Designing a minibinder against a Clostridium DUF4355 protein

The target was a DUF4355 domain-containing protein from Clostridium, with this sequence: MENEIKTNETQETKEEDIKVKTFTEEEVKNLLNAKVQSETDKVRTEYSKKLKTTEDELNKYKPKEKSQAEIELENRLKVLEDKEKEVSKKERLLNISDELEKQGLPKQLNKYLLEVKDTATEINSLKEIFNNAKLDNSFKPQSHASTKDSITKEQFLKMGYTDRLNLFKSNKDLYDRLSK

The starting design was a 66-residue minibinder with three helices: MSEEETEEKMSDILSAASEEFPDRSDDDIADLALAIYISLAEKSPGGENAEEAEESGQKYLEKYLE

The site on the target was largely helical. It combined nonpolar and aromatic side chains, including P106, L109, Y112, L126 and F130, with the charged residues K111, E122 and K134. Throughout, residues numbered above 100 belong to the target, and all substitutions were made in the binder. No affinity measurements support the outcomes described here, which, like the structures, are predictions.

The first candidate, K43A/Q58N/L65F/E66N, was a better predicted binder than the starting design. Binder K43, in helix 2, had rested against target V116 and formed a salt bridge with E122. Alanine gave up the charge pair but still touched both residues, and its backbone gained a hydrogen bond to the backbone of target K117. A shorter side chain may have let the main chains approach. The other substitutions made no steady target contact, though their contribution could not be excluded. This candidate became the current lead, with all four carried forward.

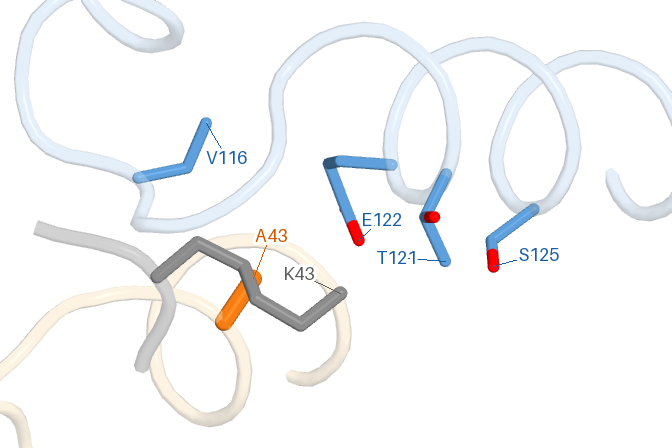
K43A beside target V116, T121, E122 and S125, with the old side chain in gray, the new one in orange and target residues in blue. Each close-up shows one of several predicted models, with close polar atoms joined by dashes; only those that persist from model to model count as bonds in the text.

Adding F21Y/D31S/S39T/E54S was predicted to be strongly deleterious. The tyrosine at loop position 21 gained a hydrogen bond to the backbone of target F130, and S54 gained one to Y175. However, T39 lay against target L126 and I129 instead of bonding to E122 as serine had. The binder shifted, losing its backbone hydrogen bonds to E122 and K117. These losses along helix 2 probably outweighed the gains.

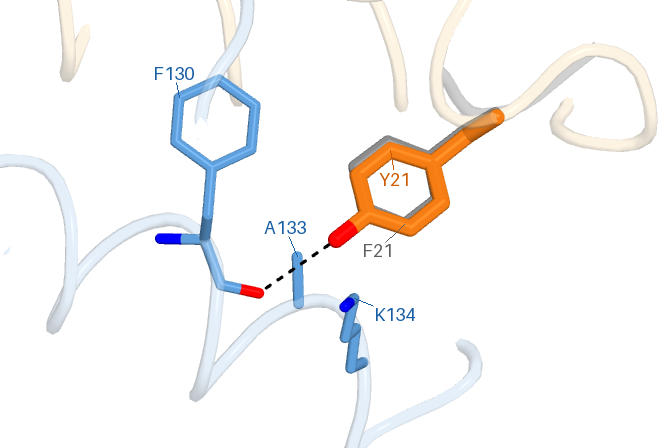
F21Y with target F130, A133 and K134, the old binder superimposed on the new pose.

A17V/A53R was expected to be a weaker binder than the current lead. Neither alanine had made steady contact with the target. V17 only grazed target F130, while the binder moved and its P45 lost contact with V116 and K117. The branched valine may have fitted poorly in helix 1, but the contacts gave no clear cause.

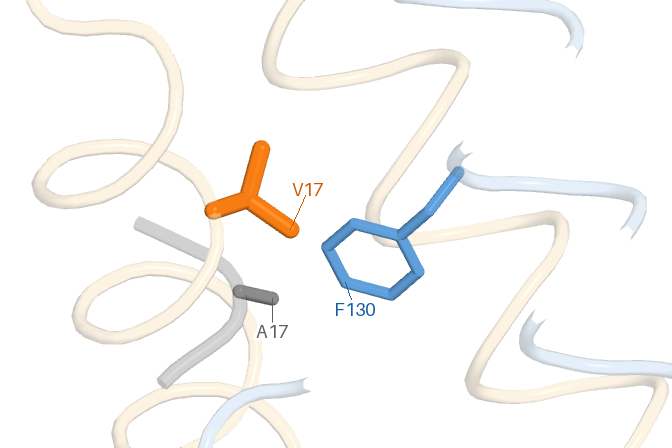
A17V near target F130.

The candidate D12N/E19D/F21Y/L32F was a poorer predicted binder. In helix 1, asparagine preserved the hydrogen bond from position 12 to target Y112 but, being uncharged, lost the salt bridge to K111. The other substituted positions kept their partners, and Y21 again bonded to the F130 backbone. The missing charge pair was a plausible cause, as was the loss of the backbone bond between binder A43 and target K117.

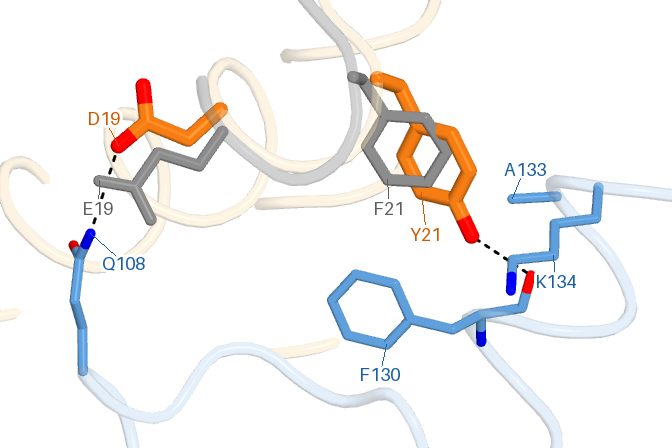
F21Y and E19D with target Q108, F130, A133 and K134.

E20F/Y37F was predicted to be neutral. Binder E20, in helix 1, had touched target F130 and paired with K134. Phenylalanine kept the F130 contact and exchanged the salt bridge for packing against P106, in a shifted pose. Position 37 made no steady target contact in either form. The new nonpolar contact may have roughly repaid the lost charge pair, and the current lead was retained.

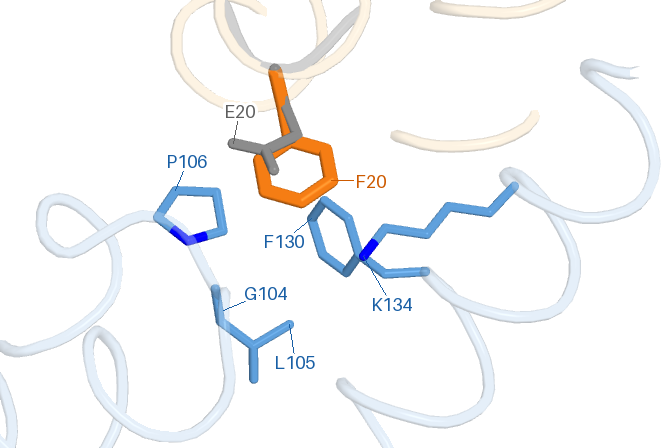
E20F with target G104, L105, P106, F130 and K134, the old binder superimposed on the new pose.

With L32M/S39L, the design was expected to bind more weakly. Both helix 2 positions gained packing, M32 against target F130 and L39 against S125 and L126. Yet leucine had no hydroxyl to offer target E122, and the neighboring binder L40 also lost hold of that glutamate. As with threonine, nonpolar contact at position 39 appeared to be a poor exchange for the hydrogen bonds around E122.

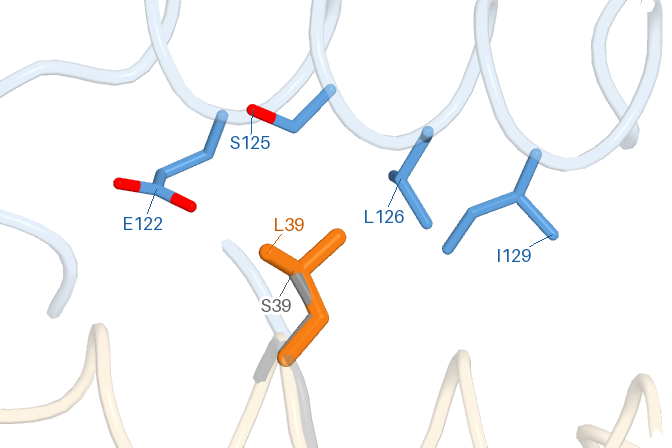
S39L with target E122, S125, L126 and I129, the old binder overlaid on the new pose.

D12F/S39Y was a far poorer predicted binder. It could not be placed reliably on the target, so its contacts were unknown. Aromatic rings had replaced two small polar side chains that engaged target K111, Y112 and E122. Lost polar bonds or crowding at either position could have been responsible.

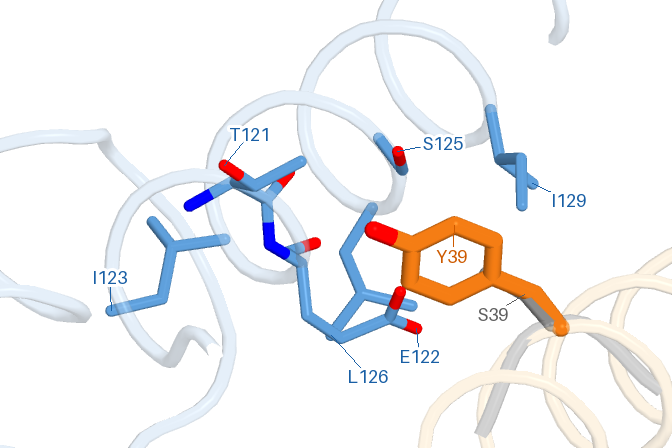
S39Y near target E122, S125, L126 and I129, the variant overlaid on the earlier design's pose.

The pair K9L/A43H was predicted to be strongly deleterious. In helix 1, L9 lay against target Y112 as lysine had. H43 gained a hydrogen bond to target E122 but lost the V116 contact and the backbone bond to K117, while binder P45 moved from those two residues to E115. Histidine may have displaced the end of helix 2, although its effect was not isolated.

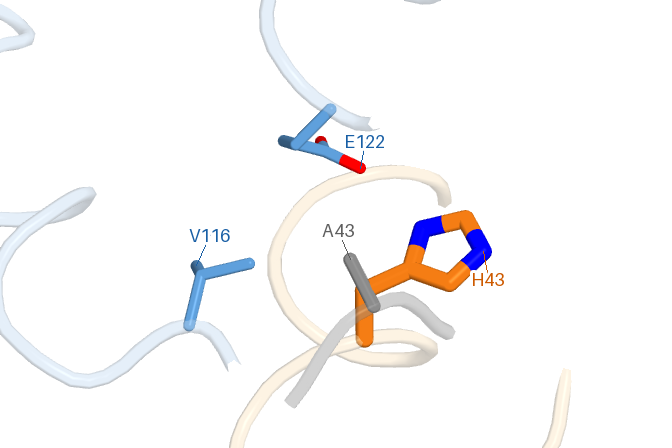
A43H with target V116 and E122, the old binder superimposed on the new pose.

E8P/I36Y was expected to be a much weaker binder, and no dependable complex emerged. Binder E8 had formed a salt bridge with target K111, and I36 had nestled against L126 and F130. Proline, lacking both the charge and a backbone amide hydrogen, could have disturbed helix 1. Tyrosine may also have been too large for the space at position 36.

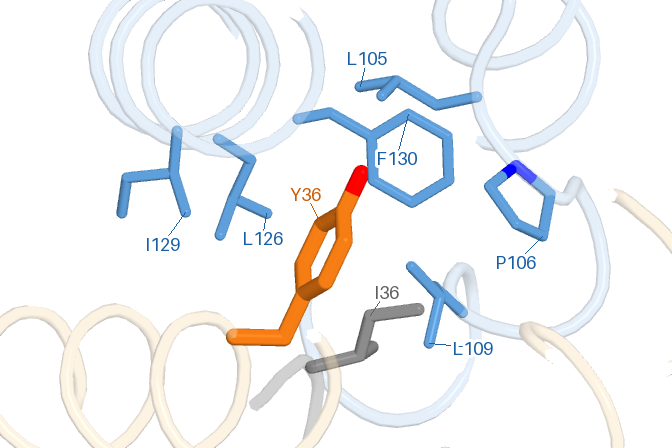
I36Y among target L105, P106, L109, L126, I129 and F130.

Combining E20I/A35V/S39I/A43F gave a far poorer predicted binder. Its placement was too uncertain for contacts to be assigned. Three small helix 2 residues, which had faced target I129, E122 and V116, were enlarged together, and the S39 hydroxyl was removed. Crowding along this face was a reasonable explanation, though position 20 also gave up its charge.

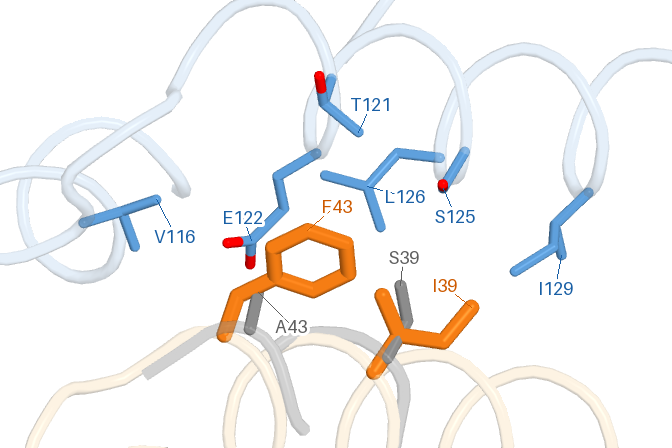
A43F and S39I with target V116, T121, E122, S125, L126 and I129.

K9M/D12N/L34Q/L40R was predicted to be strongly deleterious, again without a reliable bound structure. Binder L40 had rested against target Y112, L113 and E122, so arginine may have forced a charge into partly nonpolar surroundings. D12N also removed a charged partner for target K111. L34 had made no steady target contact, but replacing it could have affected the binder's fold.

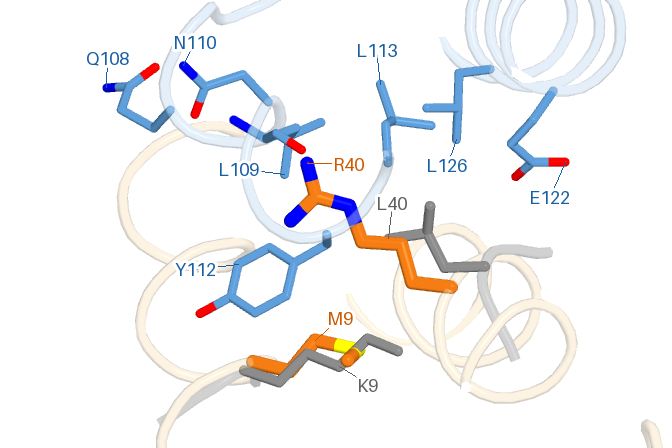
L40R and K9M near target L109, Y112, L113 and E122, the variant overlaid on the earlier design's pose.

The candidate D12W/A16M/L32M/A43H was expected to bind much more weakly. W12 spread across target Q108, L109, K111 and Y112, but without the salt bridge and hydrogen bond of aspartate. In the shifted pose, M16 exchanged Q108 for L109, and M32 stayed against A133. H43 kept the K117 backbone bond this time, which suggested that preserving this bond was insufficient and that the polar contacts at position 12 mattered.

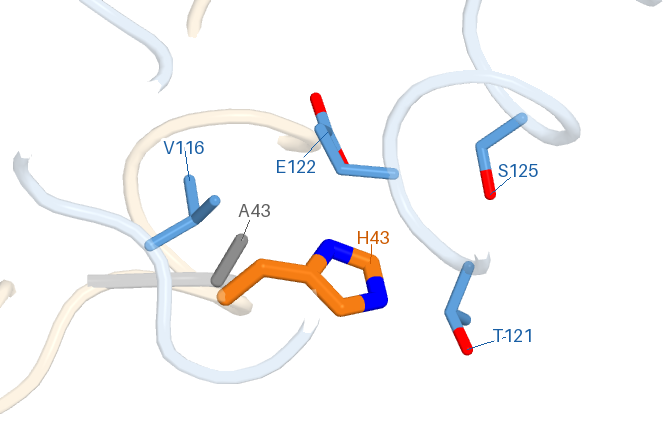
A43H with target V116, T121, E122 and S125, the old binder overlaid on the new pose.

K9Y/E19D/D31N/L32N was a far poorer predicted binder. Y9 still touched target Y112, but D19 lost the hydrogen bond to Q108, and N32 set a polar amide against the methyl group of A133. Position 31 remained without a steady partner. Farther away, binder A43 lost its backbone bond to target K117. Several modest losses may have added up.

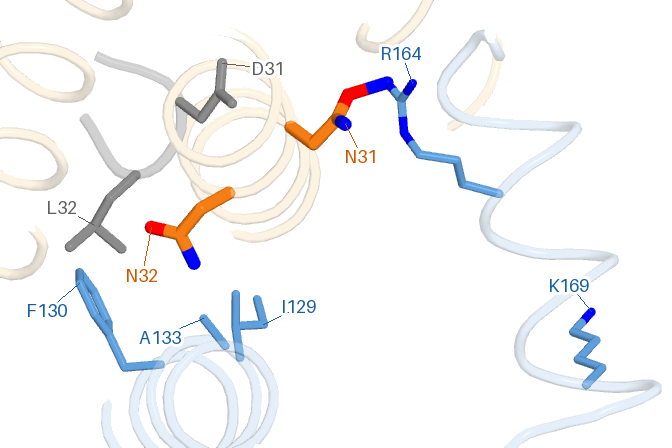
L32N and D31N with target I129, F130, A133, R164 and K169.

A16I/E20F was predicted to be beneficial. Isoleucine kept the contacts of A16 with target P106 and Q108 and also reached L109. One helical turn away, F20 lay against P106 and F130. Together they covered a nonpolar patch, apparently outweighing losses that included the K134 salt bridge and the hydrogen bond from binder E19 to Q108. Because E20F had been neutral alongside Y37F, the gain may have come from I16 or from the pairing, but A16I was never tested alone. Both substitutions were carried into the current lead.

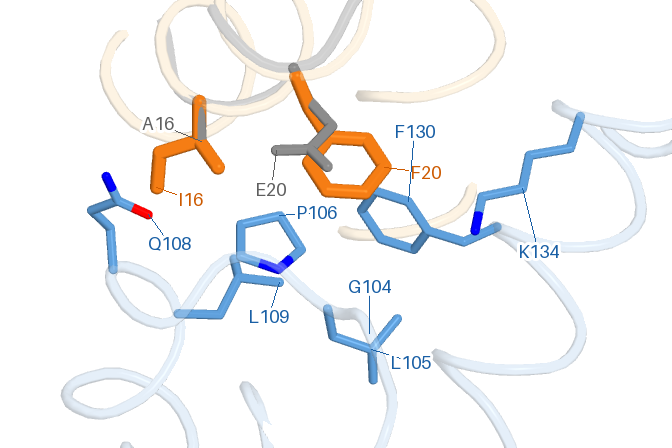
E20F and A16I with target P106, Q108, L109, F130 and K134, the old binder superimposed on the new pose.

Against this new lead, K9M/A35K/I36T/E55R was predicted to be neutral. M9 and K35 maintained contact with target Y112 and I129, respectively, while T36 kept F130 and exchanged L126 for L109. R55 made no steady target contact. Gains elsewhere, such as binder F20 reaching target L105, may have offset the loss of the K117 backbone bond. These substitutions were not adopted.

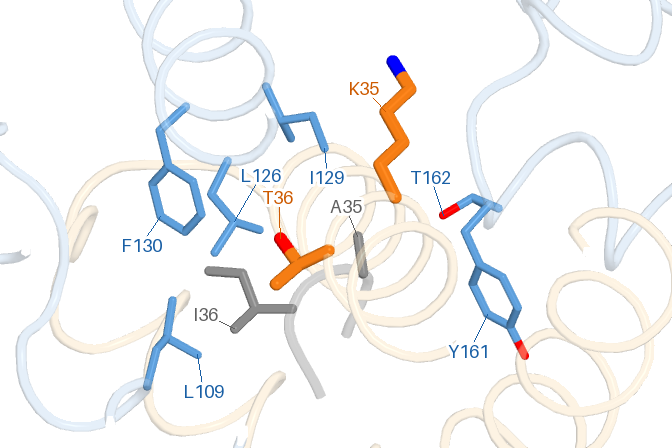
I36T and A35K with target L109, L126, I129, F130, Y161 and T162.

The best design overall therefore carried A16I/E20F/K43A/Q58N/L65F/E66N. It was a far better predicted binder than the start, with a confidently modelled interface. Its sequence was: MSEEETEEKMSDILSIASEFFPDRSDDDIADLALAIYISLAEASPGGENAEEAEESGNKYLEKYFN

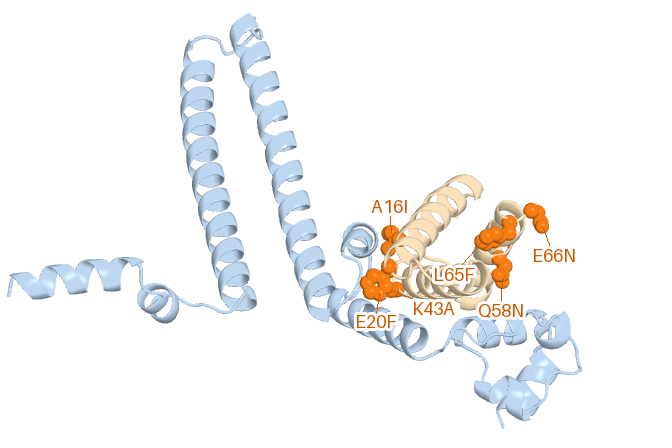
The final complex, with the target in pale blue, the binder in pale orange and side chains that differ from the start as orange spheres.

For this target, the predictions favored nonpolar packing flanked by specific polar contacts. Binder I16 and F20 supplied sizable hydrophobic side chains for target P106, L109 and F130, while F21, L32 and I36 extended the packing over L126, F130 and A133. On one flank, an aspartate at binder position 12 engaged target K111 and Y112. On the other, a small hydroxyl-bearing serine at 39, leucine at 40 and alanine at 43 fitted around target E122, with the alanine also bonding to the K117 backbone. Positions 9, 35 and 36 tolerated some change.

The predictions disfavored candidates that removed the charge at 12, replaced L32, enlarged S39 or A43, or introduced proline at 8, tyrosine at 36 or arginine at 40. Since substitutions always came in groups, these preferences remained inferences. Added bulk appeared most useful facing target P106 and L109, and best avoided where it displaced the polar bonds to K111, Y112 and E122.